# Fitting a Helix to a Greasy Groove Ringed with Arginines

A binder at this site has to solve two problems at once. The target surface offers a strip of hydrophobic side chains, which calls for a snug, oily partner, but arginines and a lysine border that strip and call for acids. The two demands sit so close together that a side chain suited to one can easily intrude on the other.

The target is a GntR family transcriptional regulator from Enterobacterales, a member of a large family of bacterial DNA-binding proteins. The binder is a 68-residue minibinder. Every structure here is a computer model, and whether a substitution helps, harms or leaves binding alone is likewise a computed judgement, not a measurement.

Target sequence: MSAPSRSSPHYRRIADMLRLTITSGALRAGDRMISARKLAERERVSLPTALEALRCLEAEGLIVARPRSSYYIRLTSQPPRAEPARF

Starting binder sequence: SNREFQALLQRLKGLHEKLMKKDKRVADDAADAIVEVVIEYVAGAASDEEILKKQRRYIEKYSKALAQ

Predicted structure:
């Protein structure tokens, strides 16, 4: 059961994944983040769930909303790692 | 390997930059594709071979869009 009003763990998992994507160093400040619609399709979740994940990253200061609901990379983490971690 | 992934990623990023000058809608699609392949690589959601194949398919798609 994945009722949205009961807090879906999917948005946290997705936010964690996106956070790792940003901190991997493969994306730079000013780069466009994946759209909520494409994210929802890819992760097989509802659009509100994908938006919630993106809002978590926005609240953390990692991405910023721009006109037309697009998100962009705001802060680029540079933790010194040879390769991004894989799950 | 990581080296091959990064090489194809830079090609995709180059195509994205050129598309920004030609067709913003296609450029936005390319930006989504770039983040998608980074997600898959970082999350280990697909094999290296599958990811490289997807990158090559995107490179073909966006190269074709630039030629149009």
């Amino acid at each position: 059961m994945s009722a949205p009003s009961r807090s879906s763990p999917h948005y946290r998992r997705i936010a964690d994944m996106l956070r790792l994507t940003i901190t991997s160093g493969a994306l730079r400040a000013g780069d466009r983040m994946i759209s909520a619609r494409k994210l929802a399709e890819r992760e097989r979740v509802s659009l509100p769930t994908a938006l919630e994940a993106l809002r978590c990253l926005e609240a953390e200061g990692l991405i910023v909303a721009r006109p037309r609901s697009s998100y962009y990379i705001r802060l680029t983490s540079q933790p010194p790692r040879a390769e991004p971690a894989r799950f | 390997s990581n080296r091959e992934f990064q090489a194809l990623l830079q090609r995709l990023k180059g195509l994205h930059e050129k598309l920004m000058k030609k067709d913003k809608r296609v450029a936005d699609d390319a930006a989504d594709a770039i983040v998608e392949v980074v997600i898959e690589y970082v999350a280990g959601a697909a094999s290296d071979e599958e990811i490289l194949k997807k990158q090559r398919r995107y490179i073909e798609k966006y190269s074709k869009a630039l030629a149009q």

In the starting model, the binder's helix 2 does most of the work. Its V35, V38, I39 and V42 cover the target's M17, L18, L20, T21, A26, L27, M33 and I34. Around them, the binder's D28 and D32 pair with the target's R32, E40 with R42, and D48 with R86. Each candidate below changes the parent sequence, meaning the best design so far.

## 1. A31E + I39H + A43D + A45Y

Does the A31E + I39H + A43D + A45Y candidate bind the target more tightly or more loosely than the parent sequence?

More loosely, by a large predicted margin, so the parent sequence stays. In the parent, the binder's I39 nestles among the target's M17, L18, T21, I34 and R42, A31 rests against R32, and A43 meets M17. A45, in a loop, only grazes R42. With all four substitutions, the model finds no reliable placement for the new side chains. A43D probably sets a charge against oily M17, but the four changes cannot be separated.

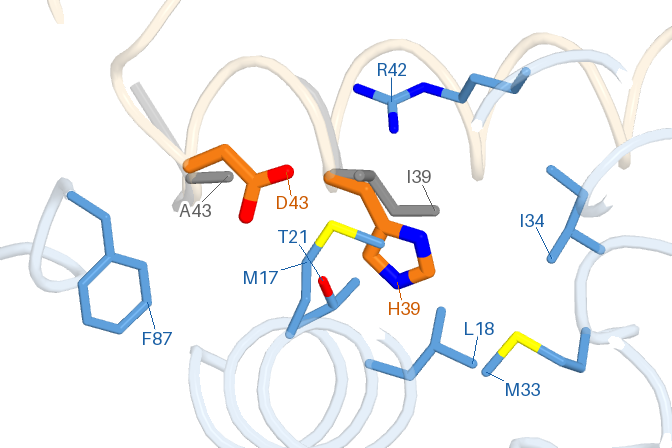
I39H and A43D laid onto the earlier design's pose, with the old side chains gray, the new ones orange and the target's residues blue, including M17, L18, T21, I34 and R42. In every panel, a dashed line is a polar contact in that particular model; the text counts only contacts that most of the models share.

## 2. I39V

Is the I39V variant predicted to bind the target more strongly?

No, it appears to bind far more weakly, and the parent sequence is kept. This single substitution, in the middle of helix 2, isolates I39 and its contacts with the target's M17, L18, T21, I34 and R42. Valine is just as oily but smaller, so it may fill this spot less completely. The model no longer gives a dependable pose, so the replacement contacts cannot be read.

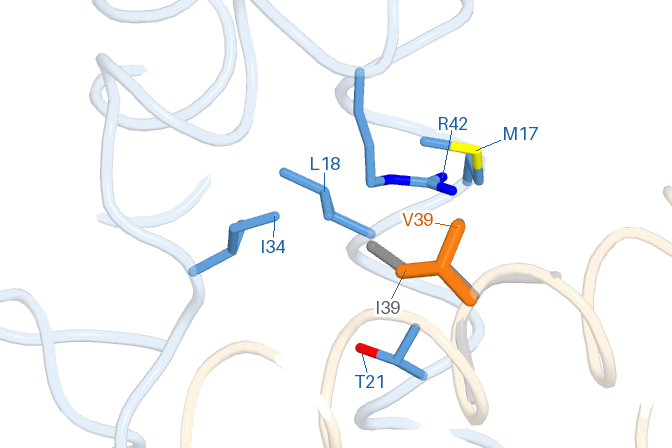
I39V beside the target's M17, L18, T21, I34 and R42.

## 3. I39Y + E40Q + V42D + A43M

Would I39Y + E40Q + V42D + A43M hurt the binder's grip on the target?

Yes, the prediction is a much weaker grip, and none of the four is carried forward. The parent's I39 sits in the hydrophobic strip, E40 forms a salt bridge with the target's R42, V42 covers L20 and T21, and A43 meets M17. None of the replacements can be placed with confidence. V42D likely puts a charge where the target offers oily L20, though the blame cannot be assigned to any one change.

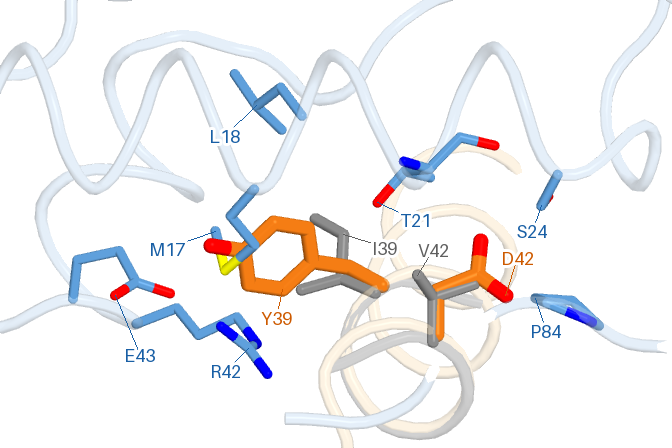
I39Y and V42D laid onto the earlier design's pose, near the target's M17, L18, T21, S24 and R42.

## 4. A43W

Does A43W weaken binding?

No, predicted binding looks about the same, and the parent sequence stays. A43, late in helix 2, touches only the target's M17. W43 reaches M17, L20 and F87 and adds a hydrogen bond to T21. Elsewhere, the binder's Q6 gains P84, K13 pairs with D31, and V42 gains S24. Against that, V35 loses L27, V38 loses T21 and I39 loses L18. The large aromatic ring seems to gain its own contacts at its neighbors' expense.

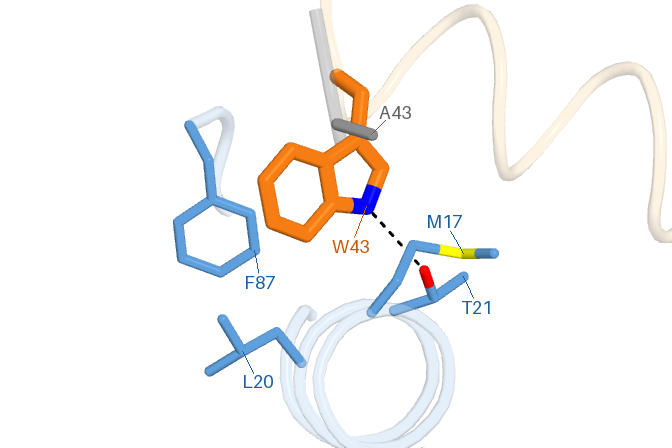
A43W with the target's M17, L20, T21 and F87.

## 5. L9M

Is the L9M variant computed to bind more tightly or more loosely than the parent sequence?

Neither; it is expected to bind about as well, and the parent sequence is unchanged. L9 lies on helix 1, where it makes only slight contact with the target's A26. M9 makes no lasting contact at all. Both side chains are hydrophobic and little was at stake here, which probably explains the small effect.

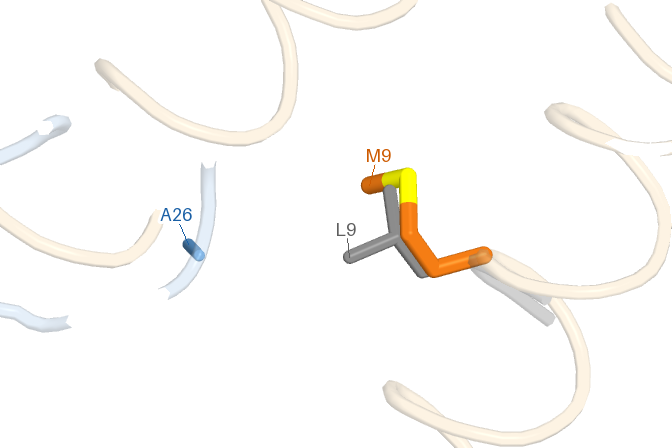
L9M near the target's A26.

## 6. V42A

Is the V42A variant predicted to bind the target more strongly?

No, it appears to bind far more weakly, so V42 remains. In the parent, this helix 2 valine lies against the target's L20 and T21. Alanine is also nonpolar but smaller, and it probably leaves part of that surface uncovered. The model offers no trustworthy pose for A42, so the details of the loss stay hidden.

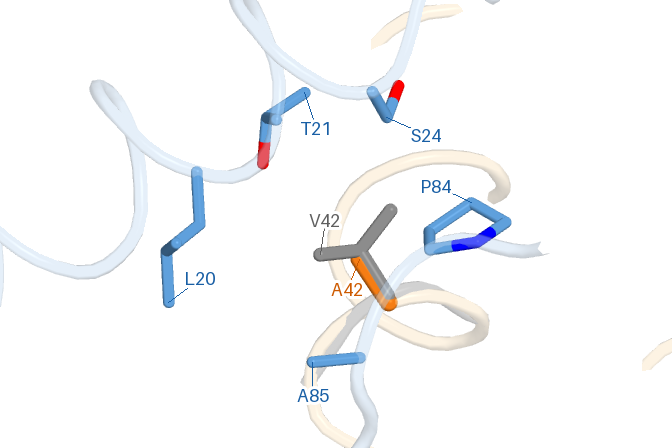
V42A laid onto the earlier design's pose, with the target's L20, T21, S24, P84 and A85.

## 7. V35Q

Would V35Q hurt the binder's grip on the target?

Yes, it is predicted to weaken binding greatly, and V35 is retained. Q35 still touches the same target residues as V35: L27, M33 and I34. However, the whole pose shifts, the binder's D32 loses its hydrogen bond to the backbone of S35, and I39 loses T21. A likely reason is that glutamine brings a polar group into a hydrophobic patch. Touching the same residues is not the same as suiting them.

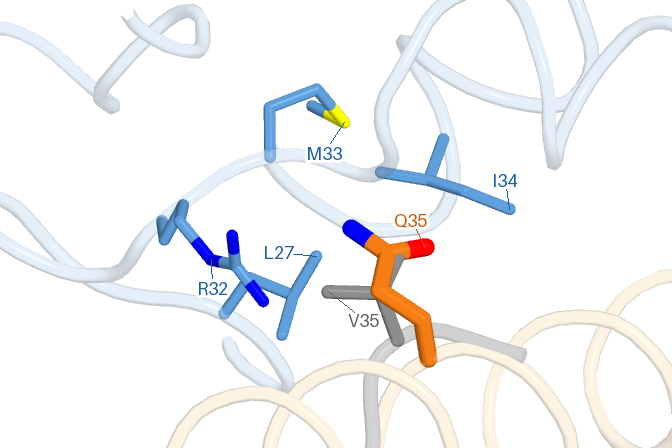
V35Q with the target's L27, R32, M33 and I34.

## 8. A43M

Does A43M weaken binding?

No, it is predicted to strengthen it, and M43 joins the parent sequence. Both A43 and M43 contact the target's M17, but methionine brings more hydrophobic surface, which plausibly helps. Elsewhere, the binder's K13 gains a salt bridge with D31, while I39 gives up L18. This is a smaller disturbance among the neighbors than W43 causes.

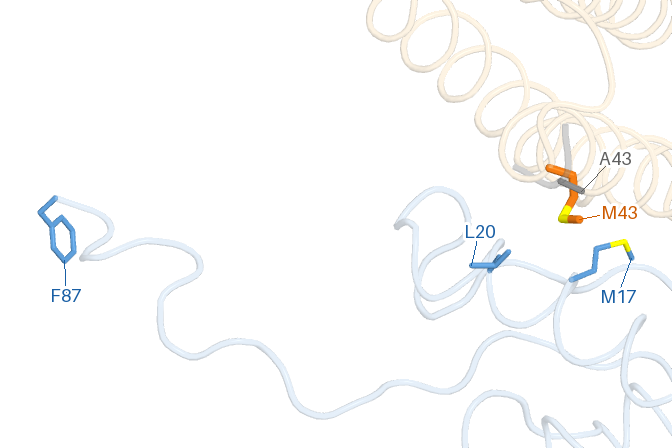
A43M beside the target's M17, L20 and F87.

## 9. E40D

Does the E40D variant bind more tightly or more loosely than the parent sequence, which now has M43?

More tightly, according to the prediction, and D40 is carried forward with M43. In the current parent, E40 has only a marginal contact with the target's R42. D40 forms a salt bridge with it. The charge is unchanged and only the side chain's length differs, so the shorter acid seems to suit this position better.

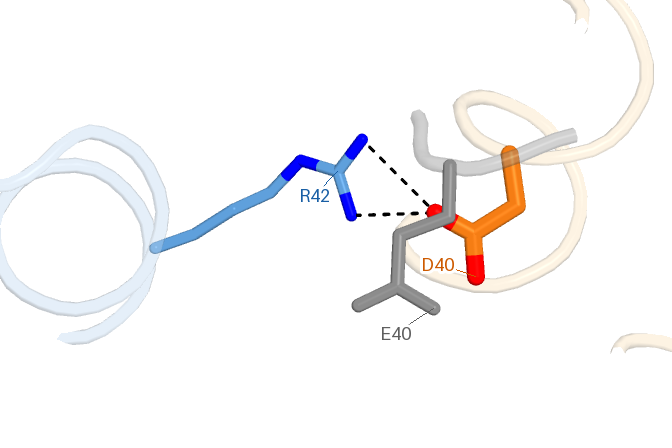
E40D facing the target's R42.

## 10. V42I

Is the V42I variant predicted to bind the target more strongly?

No, it appears to bind more weakly, and V42 stays. The parent's V42 contacts the target's L20, T21 and S24. I42 keeps L20 and S24 but loses T21, and the neighboring M43 loses L20. Isoleucine is as oily as valine but larger, so the extra bulk may crowd this spot. Set beside V42A, the result suggests that size matters here in both directions.

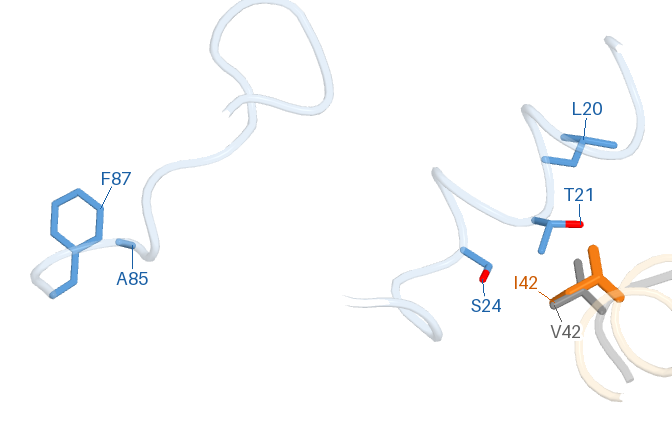
V42I with the target's L20, T21, S24, A85 and F87.

## 11. A31T

Would A31T hurt the binder's grip on the target?

Yes, a large loss of binding is predicted, and A31 is kept. On helix 2, A31 rests against the target's R32, and T31 does the same. The only contact lost is a distant one, between the binder's I39 and T21. That seems too little to account for so large a drop, so the contacts leave this result largely unexplained.

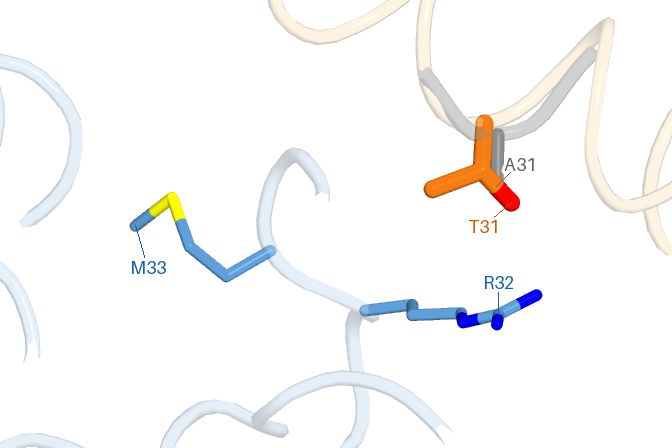
A31T near the target's R32 and M33.

## 12. Q6M + H16E + D32N + A33L

Does Q6M + H16E + D32N + A33L weaken binding?

No, the combination is predicted to strengthen it, and all four substitutions enter the parent sequence. On helix 1, Q6 and H16 make no lasting contact, whereas M6 meets the target's A26 and P84, and E16 forms a salt bridge with R32. On helix 2, D32 gives up its salt bridge with R32 and one hydrogen bond to S35. N32 keeps the hydrogen bond to the backbone of S35 and the contact with K38. Residue 33 has no steady partner before or after.

Elsewhere, the binder's N2 gains E83, and E36 gains K38 and a salt bridge with R42. The new acid at 16 may make up for the one lost at 32, but the credit belongs to the group.

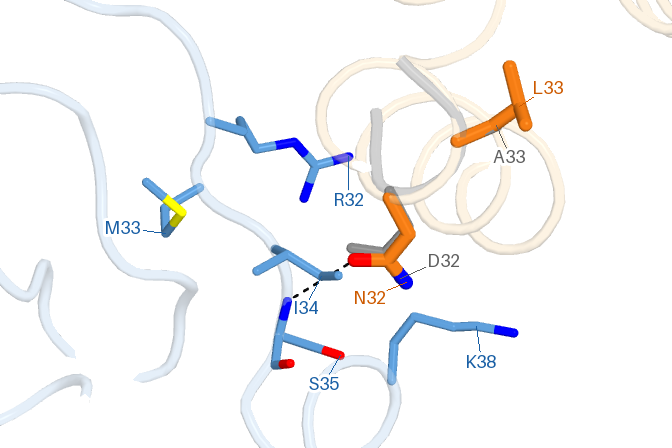
D32N and A33L near the target's R32, M33, I34, S35 and K38.

## 13. M43S

Does the M43S variant bind more tightly or more loosely than the parent sequence?

Neither; the prediction is about equal, and M43 stays. M43 touches the target's M17 and L20, while the small, polar S43 touches nothing steadily. The binder's N2 also loses E83, E36 loses its salt bridge with R42, and I39 loses T21. In return, K13 gains D31 and V35 gains L27. These gains may offset the losses, and M43 looks less essential than its contacts imply.

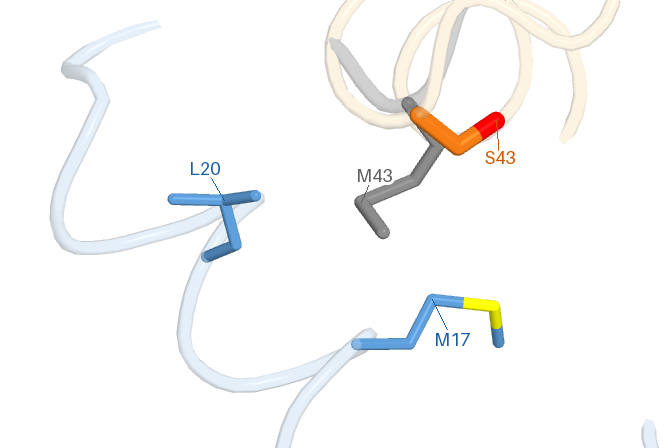
M43S with the target's M17 and L20.

## 14. A27L + V35Y + Y41F + M43F

Is the A27L + V35Y + Y41F + M43F variant predicted to bind the target more strongly?

No, it appears to bind far more weakly, and none of the four is kept. Some contacts are gained: the binder's L27 makes a backbone hydrogen bond to the target's R32, and Y35 reaches L18, L39 and R42 and hydrogen-bonds to E43. But Y35 leaves M33, F41 loses its backbone hydrogen bond to R86, M6 loses A26, A31 loses R32, and N32 loses the backbone of S35. F43 keeps M17 and L20.

The bulky ring at 35 may disturb the fit, though the four changes cannot be told apart.

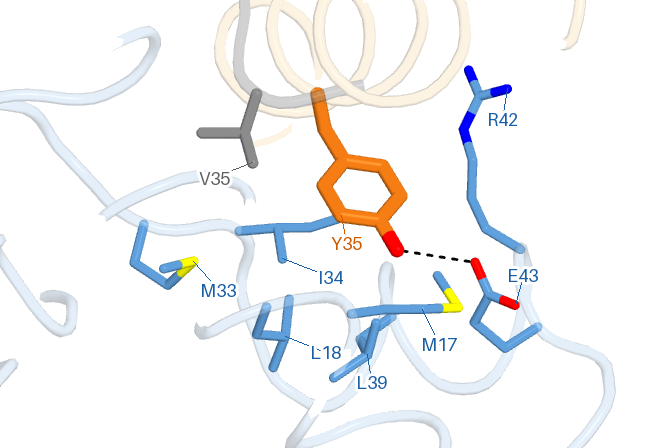
V35Y among the target's M17, L18, M33, I34, L39, R42 and E43.

## 15. E36V

Would E36V hurt the binder's grip on the target?

No, binding is predicted to hold steady, and the parent sequence remains. E36, on helix 2, lies along the target's K38 and forms a salt bridge with R42. V36 gives up the charge but still rests against both residues. Nonpolar contact with the long side chains of lysine and arginine may compensate for the lost ion pair.

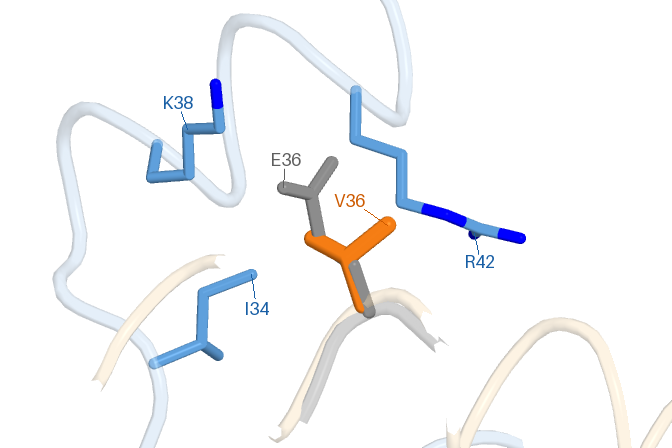
E36V beside the target's I34, K38 and R42.

## 16. Y41Q

Does Y41Q weaken binding?

No, predicted binding looks unaffected, and Y41 stays in the parent. Y41 touches the target's P84 and R86 and makes a backbone hydrogen bond to R86, while Q41 has no lasting contact. The binder's N2 also loses E83, M6 loses P84, and V42 exchanges S24 for L20. The contacts alone would suggest a loss, and they do not explain why none is predicted.

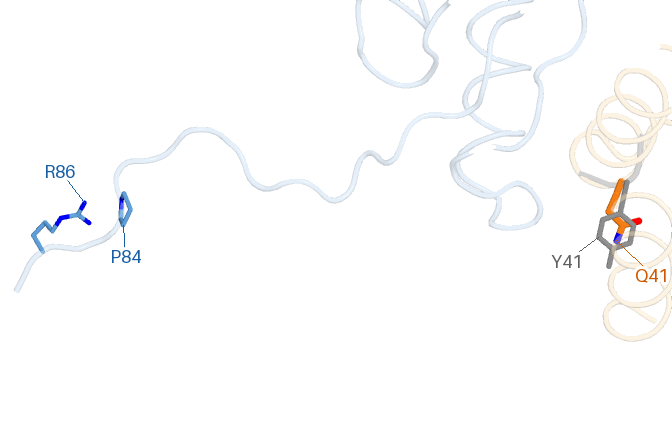
Y41Q near the target's P84 and R86.

## 17. N32D + V35E + V38A + V42I

Does the N32D + V35E + V38A + V42I candidate bind more tightly or more loosely than the parent sequence?

More loosely, by a wide predicted margin, and the parent sequence stands. Its N32 holds the backbone of the target's S35 and touches K38, V35 meets M33 and I34, V38 covers T21, A26 and L27, and V42 meets S24 and F87. The variant has no dependable pose. V35E probably places a charge in oily surroundings, but the effect belongs to all four changes together.

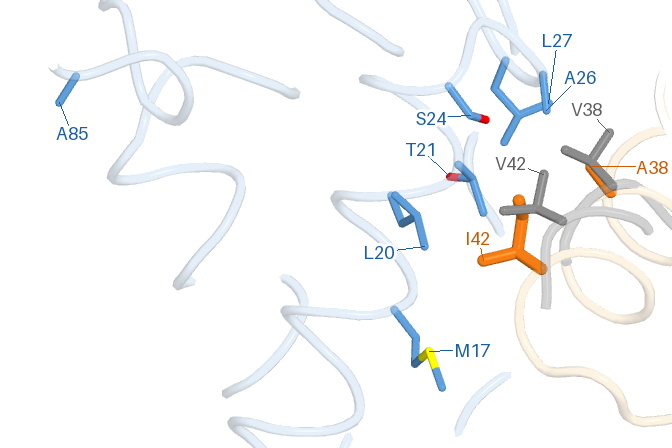
V42I and V38A near the target's M17, L20, T21, S24, A26, L27 and A85.

## The overall best

The best design is the parent sequence from the last comparison. It carries A43M, E40D, Q6M, H16E, D32N and A33L, and is predicted to bind far better than the starting design.

Final binder sequence: SNREFMALLQRLKGLEEKLMKKDKRVADDAANLIVEVVIDYVMGAASDEEILKKQRRYIEKYSKALAQ

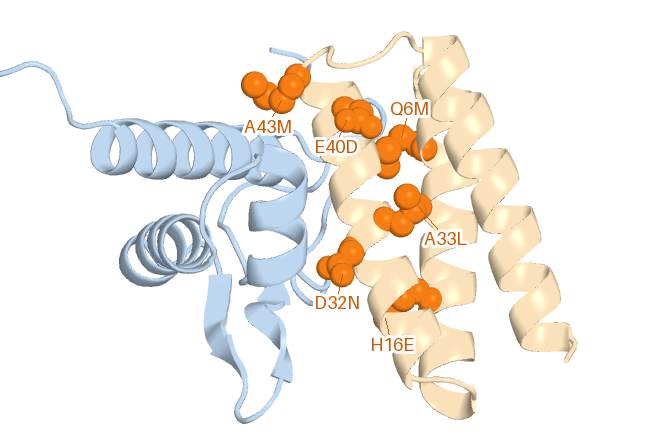
The whole final complex, with the target pale blue, the binder pale orange and the side chains that differ from the start shown as orange spheres.

## What this target wants from a binder

The predictions favor a helix with a closely fitted hydrophobic face. Position 39 wants isoleucine, since even valine is predicted to cost a great deal. Position 42 wants valine: alanine is computed to be much worse and isoleucine worse. Position 35 also favors valine against the target's M33 and I34, and glutamine there is strongly disfavored. Position 38 likewise places a valine on T21, A26 and L27, but it was changed only alongside others, so its own weight is unknown.

Around that face, the predictions favor well-placed acids. D40 opposite the target's R42 is the clearest case, because it was tested alone. E16 and D28 face R32 in the final model, but E16 arrived in a group and D28 was never varied.

Other positions are more forgiving. Methionine at 43 is predicted to improve on alanine, yet serine later matches it, so its benefit is uncertain. Positions 9, 36 and 41 each tolerate the one single substitution tried.

What to avoid is polar or charged groups in the hydrophobic strip, and changes of size at 39 and 42. Position 31 is best left as alanine, because threonine is predicted to be costly for reasons the contacts do not show. Contacts are a guide, not a tally: several candidates gain them without any predicted benefit.